Side-chain substitutions in a minibinder against a polyketide cyclase

The target is a polyketide cyclase from Acidobacteriota.

Target sequence: MGVSQGGIAAMADPKVVHSTYVVERSFAKPVEAVYAALSKPEKVKAWYAEGEKHDLIEFTLNFMEGGTQRLVYRMREGTPVAGLVIDSEARFQEIVPNDRVVMATTMKFNGRRMLATQITFELVPTPQGTDLICTHQGAYFEGSPANMPDMLRQGWTDLLARMGKLLEAE

Starting binder sequence: SDEKDEVEKYLLKVIEKSDDDSVDDLKEAIDKKGIELALLKEEDYDDIIERFLKETPKKKLVEKLKELFKKFKKELMGYFKG

Computed backbone of the complex, before any changes:
Amino acid sequence: MGVSQGGIAAMADPKVVHSTYVVERSFAKPVEAVYAALSKPEKVKAWYAEGEKHDLIEFTLNFMEGGTQRLVYRMREGTPVAGLVIDSEARFQEIVPNDRVVMATTMKFNGRRMLATQITFELVPTPQGTDLICTHQGAYFEGSPANMPDMLRQGWTDLLARMGKLLEAE
Amino acid sequence: SDEKDEVEKYLLKVIEKSDDDSVDDLKEAIDKKGIELALLKEEDYDDIIERFLKETPKKKLVEKLKELFKKFKKELMGYFKG
């Protein structure tokens, strides 16, 4: 639709690529504990913001509908992207305690906006604990890195593993 | 893109000065241009390799660069908290 008429309109290449992925993880903890890991600022800071490969510049969290979460960090020497500043910002769209959390997010690399997403966390009680389902629906802008959806999927896989370690230490 | 042109120019210079066994020089070059590489589209990596294979006699070194690009793209996985 909207392609050239009479060979005139050289259509611009699509500027936005869309991708959706799902990451799941089971935790041997009740749903209330997993929800606390998503909602308590000190817990979120521990699994989401901290790490050995970057310097933390800013982490803030106002966990309420309409509230924001912001993470700004710089990759350390010895990483493939040493010196890169990454700025992730989110706004909470819906919060249902012990059930789901929905965030609208953006991410910038050195000040350049790369993507905008909706992330939905769902918590499902099970006989063995809780299943967490992370659904990531993204719009990836012109100039975003190669394989960005795959990189973010791996990033969330790693982050949920860190959440698991935090929960096991409680 | 500006990132592609910058990386391409730099890597070509490194390849022109390097022996066929100079994997360490390529690794260092990738480190120095890691942010520019991270900002490239997937097809830009292939375009760089295709051009270098066509334009330089050091085919063995270009094949090593291709493998280093694959490693770099894999290593970028997990660094982004999105």

All structures and effects on binding described here are computed, reflecting how a predicted interface was judged rather than any measurement.

Trial 1 made the substitution Y79F in the binder's C-terminal loop, where the tyrosine lay against target residues K53, M75, T79 and P80. The variant ranked level with its parent, the starting design, and was set aside. Phenylalanine reached the same residues, which suggests that the ring does the packing and the hydroxyl adds little.

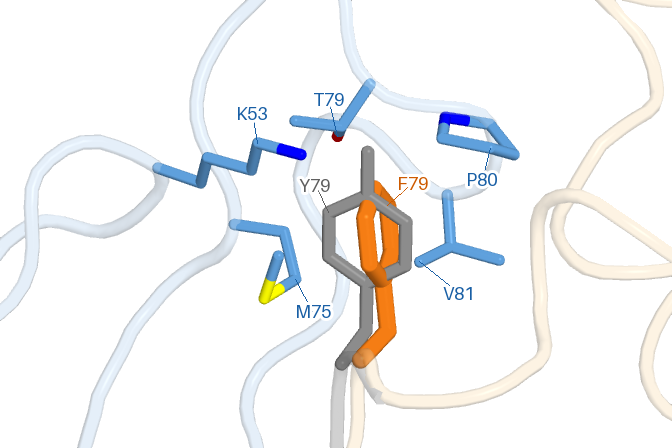
Y79F beside target K53, M75, T79, P80 and V81, with the old side chain gray, the new one orange and target residues blue. Here and below, any dashes link polar atoms that lie close in one sampled model; the text goes by what most predictions agree on, which may be fewer bonds.

Trial 2 combined A38E/L40M/M77A. Binder A38, in helix 2, grazed target V81 and P145, and L40, just beyond that helix, grazed P145 and A146. M77, in the C-terminal loop, rested on target D150, M151 and Q154. The design ranked far worse, and no reliable complex was predicted. Removing the methionine's packing or placing a charge beside nonpolar residues could each be responsible.

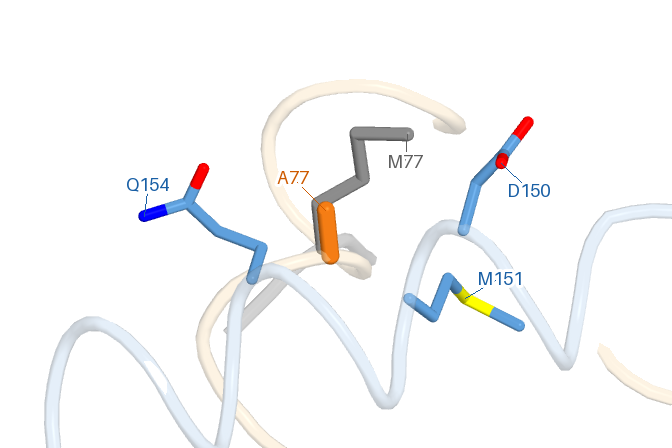
M77A with target D150, M151 and Q154.

In trial 3, L39Q/G78E changed a helix 2 leucine that contacted target F109 and M114, and a loop glycine lying loosely along target M151, Q154, G155 and D158. The predicted loss was large, and the binder could not be placed with confidence. Glutamine may be too polar for that greasy patch, while glutamate could crowd the target helix or repel D158.

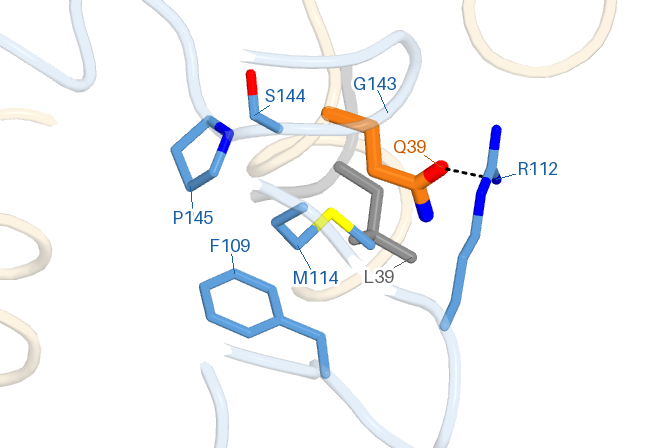
L39Q with target F109, R112, M114 and P145 among the nearby residues.

Trial 4 introduced I35F/Y45H/K81L. Binder I35, in helix 2, sat against target V81 and L84, whereas Y45, in helix 3, had no consistent partner. K81, in the C-terminal loop, lay along target Y48, L71, Y73 and L159, near the positive R162. Its side chain hydrogen-bonded to the backbone of Y48, and its own backbone to Y73 and S88. This variant ranked far lower, with no dependable binding pose. Leucine cannot replace the lysine's side-chain hydrogen bond, though the other substitutions may also have hurt.

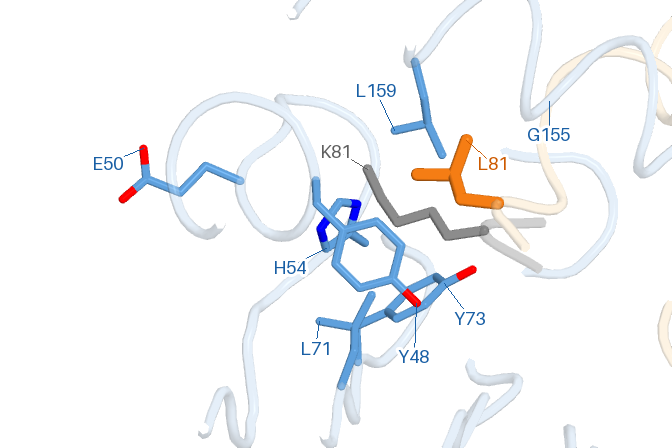
K81L among target residues including Y48, E50, L71, Y73 and L159.

Trial 5 returned to the binder leucine beside target F109 and M114, with L39M alone. The modelled interaction got stronger, and this design became the parent. Methionine kept those contacts and also reached target P145. A long, flexible, nonpolar side chain probably fits this patch better than a branched one.

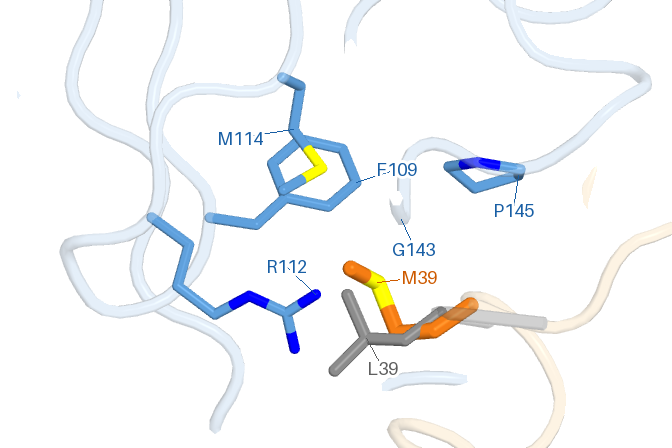
L39M with target F109, R112, M114, G143 and P145.

Trial 6 tested E42T in binder helix 3, where the glutamate only brushed target A146. It was predicted to weaken binding and was dropped. Threonine formed a hydrogen bond to target N147, but binder K81 lost one it had made in the parent to the backbone of target E50. Threonine is also less comfortable in a helix, so the new bond may not have repaid its costs.

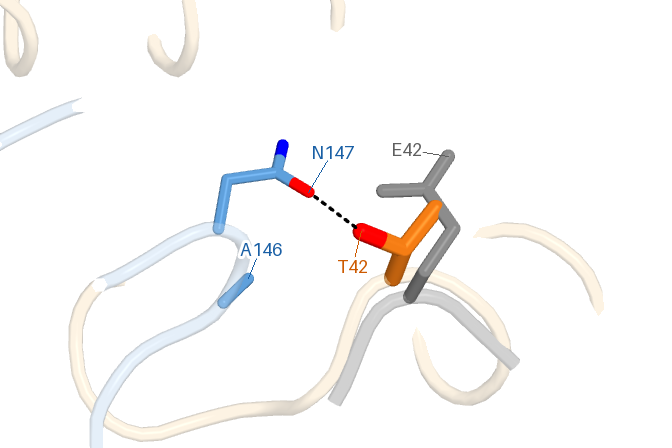
E42T near target A146 and N147.

Trial 7 paired E75A/F80I. Binder E75, in helix 4, made slight contact with target P80, and F80, in the C-terminal loop, nestled among target V81, L84, I86, F109 and M151. The ranking hardly moved, so the parent stayed. Alanine still skimmed P80, while isoleucine kept I86 and F109 and traded the rest for M107 and L152. This hydrophobic pocket seems able to accept more than one shape.

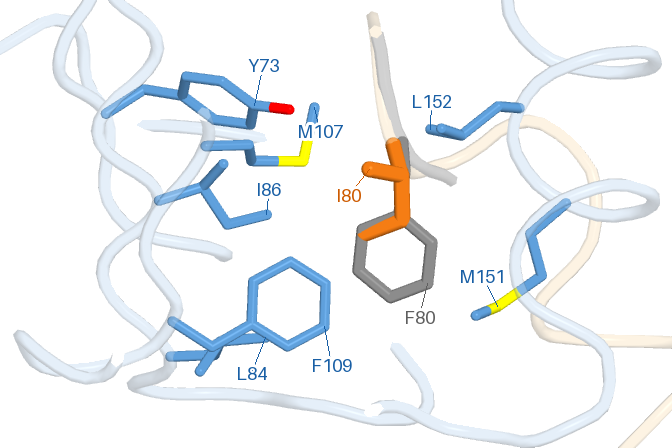
F80I with target residues including I86, M107, F109, M151 and L152.

Trial 8, F80Y/K81E, altered that pocket phenylalanine and the neighbouring lysine, which bonded to the target backbone at Y48 and E50. The design ranked worse. Glutamate formed a salt bridge with target R162, but gave up those side-chain hydrogen bonds and the packing against Y48, L71 and Y73. Tyrosine gained target M148 and lost V81 and L84. Although the effects cannot be separated, pairing with R162 apparently did not cover the losses.

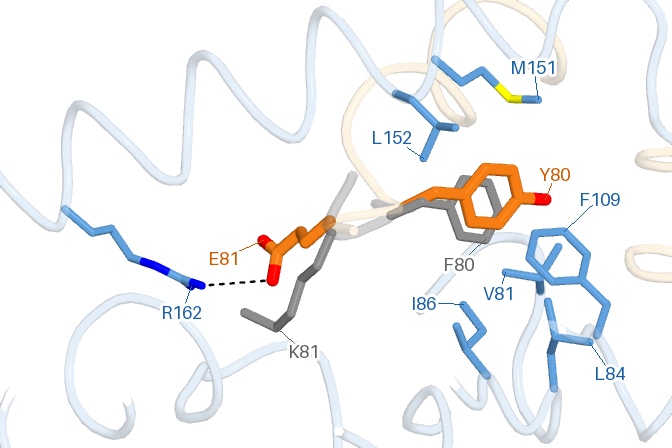
F80Y/K81E with target residues including L84, I86, F109, M151 and R162.

Trial 9 made F80V/G82F, again changing the pocket phenylalanine, along with the terminal glycine, whose backbone hydrogen-bonded to target W156. The result was a predicted loss. Valine contacted only target I86 and F109. The new ring at position 82 met target Y48, M107, W156 and L159, but binder K81 came away from Y48 and L71. Valine may underfill its pocket, and the ring may compete with the lysine for room.

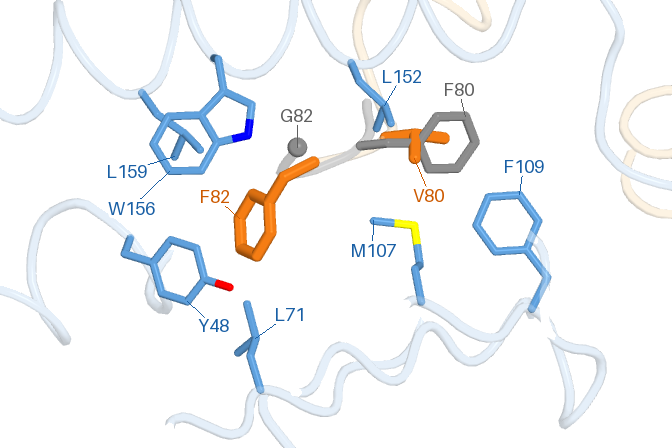
F80V/G82F with target residues including Y48, L71, M107, F109 and W156.

Trial 10 combined A38V/E43S/G82D. Binder A38 was in light contact with target V81 and P145, E43 in helix 3 had no regular partner, and G82 offered only its backbone to target W156. Together they were predicted to strengthen binding, and the variant became the parent.

Valine fitted against target V81, F109 and P145. Serine hydrogen-bonded to target D13, an acid that glutamate would tend to repel. Aspartate hydrogen-bonded to target H136 and W156 and lay against M107 and L152, while binder K81 was no longer close to R162. Each substitution suits its surroundings, so none can take the credit alone.

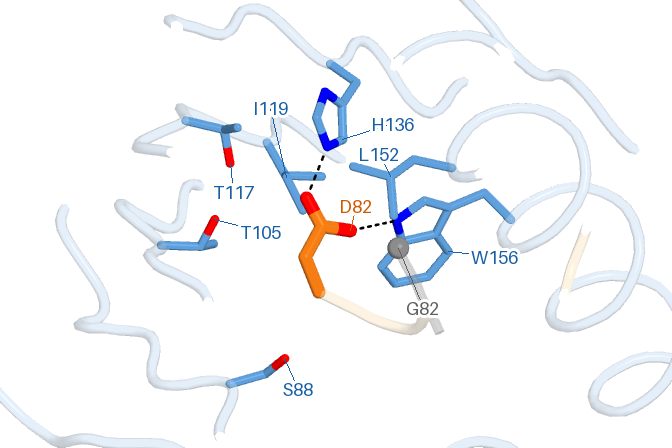
G82D with target residues including H136, L152 and W156.

Trial 11 placed D31N/G34Y/I35E along binder helix 2. D31 just reached target P80, G34 skimmed P80 and V81, and I35 rested on V81 and L84. The modelled interaction became much weaker, and no trustworthy pose emerged. Glutamate would put a charge on a nonpolar surface, and tyrosine might not fit where glycine did, but the change at position 31 could matter too.

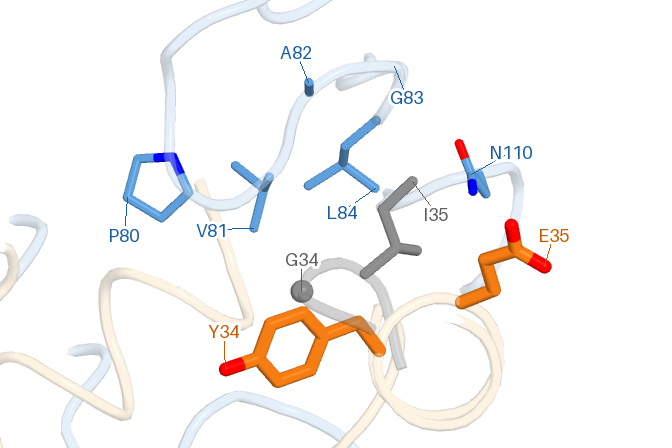
G34Y and I35E overlaid on the parent's pose, with target residues including P80, V81 and L84.

Trial 12 was K73N/L76H/D82E. In binder helix 4, K73 lightly touched target N147 and M151, and L76 lay on P80, V81 and M151. D82 held its hydrogen bonds to target H136 and W156. The variant ranked far lower. Glutamate kept those bonds and added others, including to target T105 and T117. However, histidine lost V81, asparagine lost M151, and binder V38, K41 and E42 slipped from their partners. The longer acid may have shifted the binder, or the more polar helix 4 may have packed poorly.

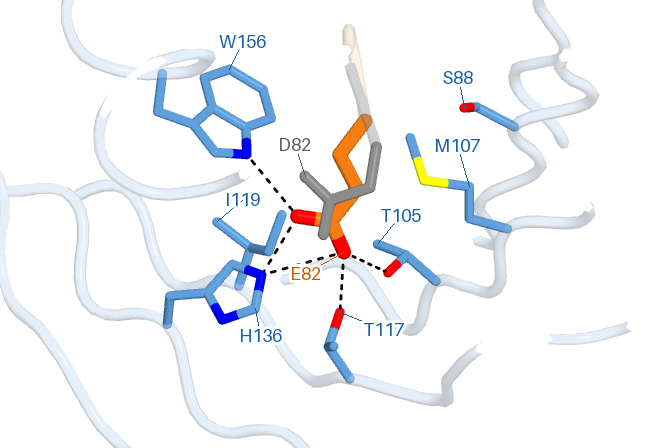
D82E with target residues including S88, T105, T117, H136 and W156.

Trial 13 made the single substitution D31L, at a helix 2 position that had only marginal contact with target P80. A large predicted loss followed, leaving the binder's placement uncertain. The contacts do not explain it. The aspartate may support the binder's own structure, and its replacement may also have contributed in trial 11.

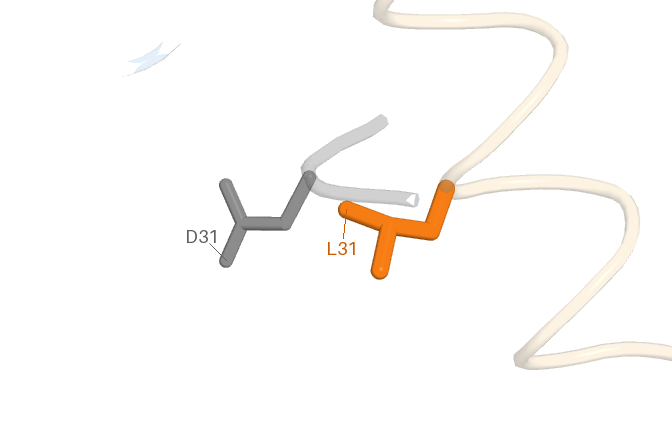
D31L overlaid on the parent's pose, with no target residue near enough to draw.

Trial 14 tried E42Q, at the binder glutamate that now leaned on target A146. It ranked about the same and was not kept. Glutamine touched A146 more lightly, and the backbone of binder Y79 gained a hydrogen bond to target Y73. The charge at position 42 seems dispensable, so the loss with threonine more likely reflected shape.

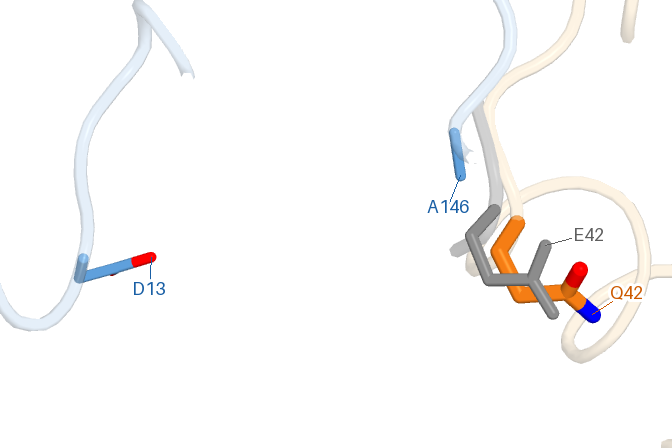
E42Q with target D13 and A146.

Trial 15 introduced E6S/K73L. Binder E6, in helix 1, made no lasting contact with the target, and K73 grazed target N147 and M151. The design ranked higher and replaced the parent. Leucine settled against target A146 and M151, although binder M39 left M114 and E42 left A146. Serine stayed clear of the target, so the added nonpolar packing is the likelier cause, though it was not tested alone.

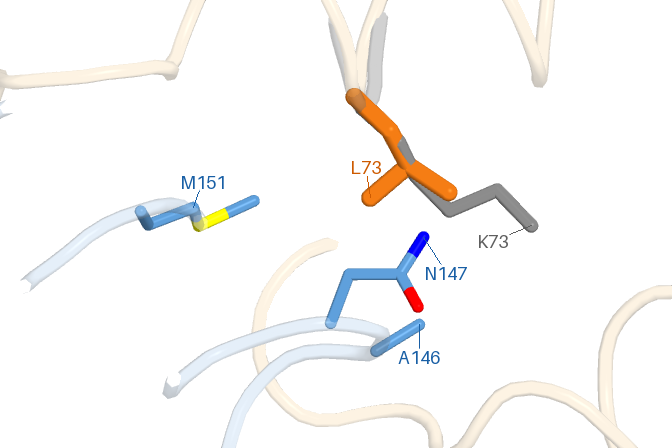
K73L with target A146, N147 and M151.

The trial 15 design was the best overall. It carried E6S/A38V/L39M/E43S/K73L/G82D, ranked far better than the start and had a confidently predicted interface.

Final binder sequence: SDEKDSVEKYLLKVIEKSDDDSVDDLKEAIDKKGIELVMLKESDYDDIIERFLKETPKKKLVEKLKELFKKFLKELMGYFKD

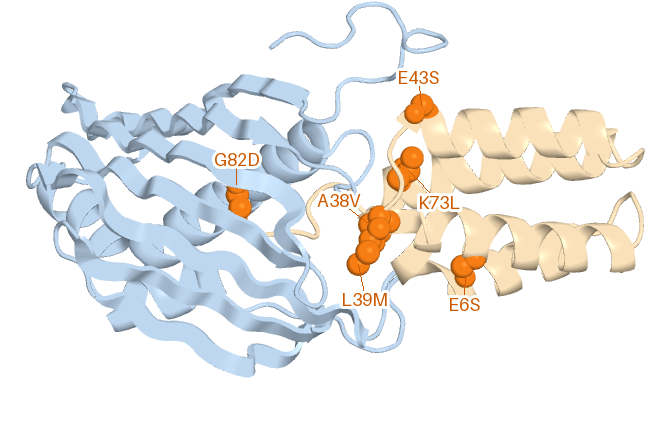
The whole final complex, with the target pale blue, the binder pale orange and side chains that differ from the start as orange spheres.

For this target, the predictions favor a binder whose C-terminal loop mixes packing with well-placed polar groups. Position 79 takes either tyrosine or phenylalanine, and position 80 suits a sizeable hydrophobe facing target I86 and F109. Lysine at 81 supplies both a long nonpolar stem and hydrogen bonds to the target backbone, and aspartate at 82 pairs with target H136 and W156.

Around that loop, the favored side chains are mostly nonpolar: binder I35, V38 and M39 over target V81, L84, F109 and P145, and binder F72, L73, L76 and M77 over target P80, A146 and M151. At the edges, binder S43 bonds to target D13 and E3 pairs with target R112.

The predictions argue against polar or charged residues on those nonpolar patches, replacing binder K81, and larger side chains at 34, 78 or 82, though all of these were tested only in combinations. Substitutions D31L and E42T each ranked worse alone, so even lightly contacting positions need care, and an extra hydrogen bond or salt bridge did not guarantee a predicted gain.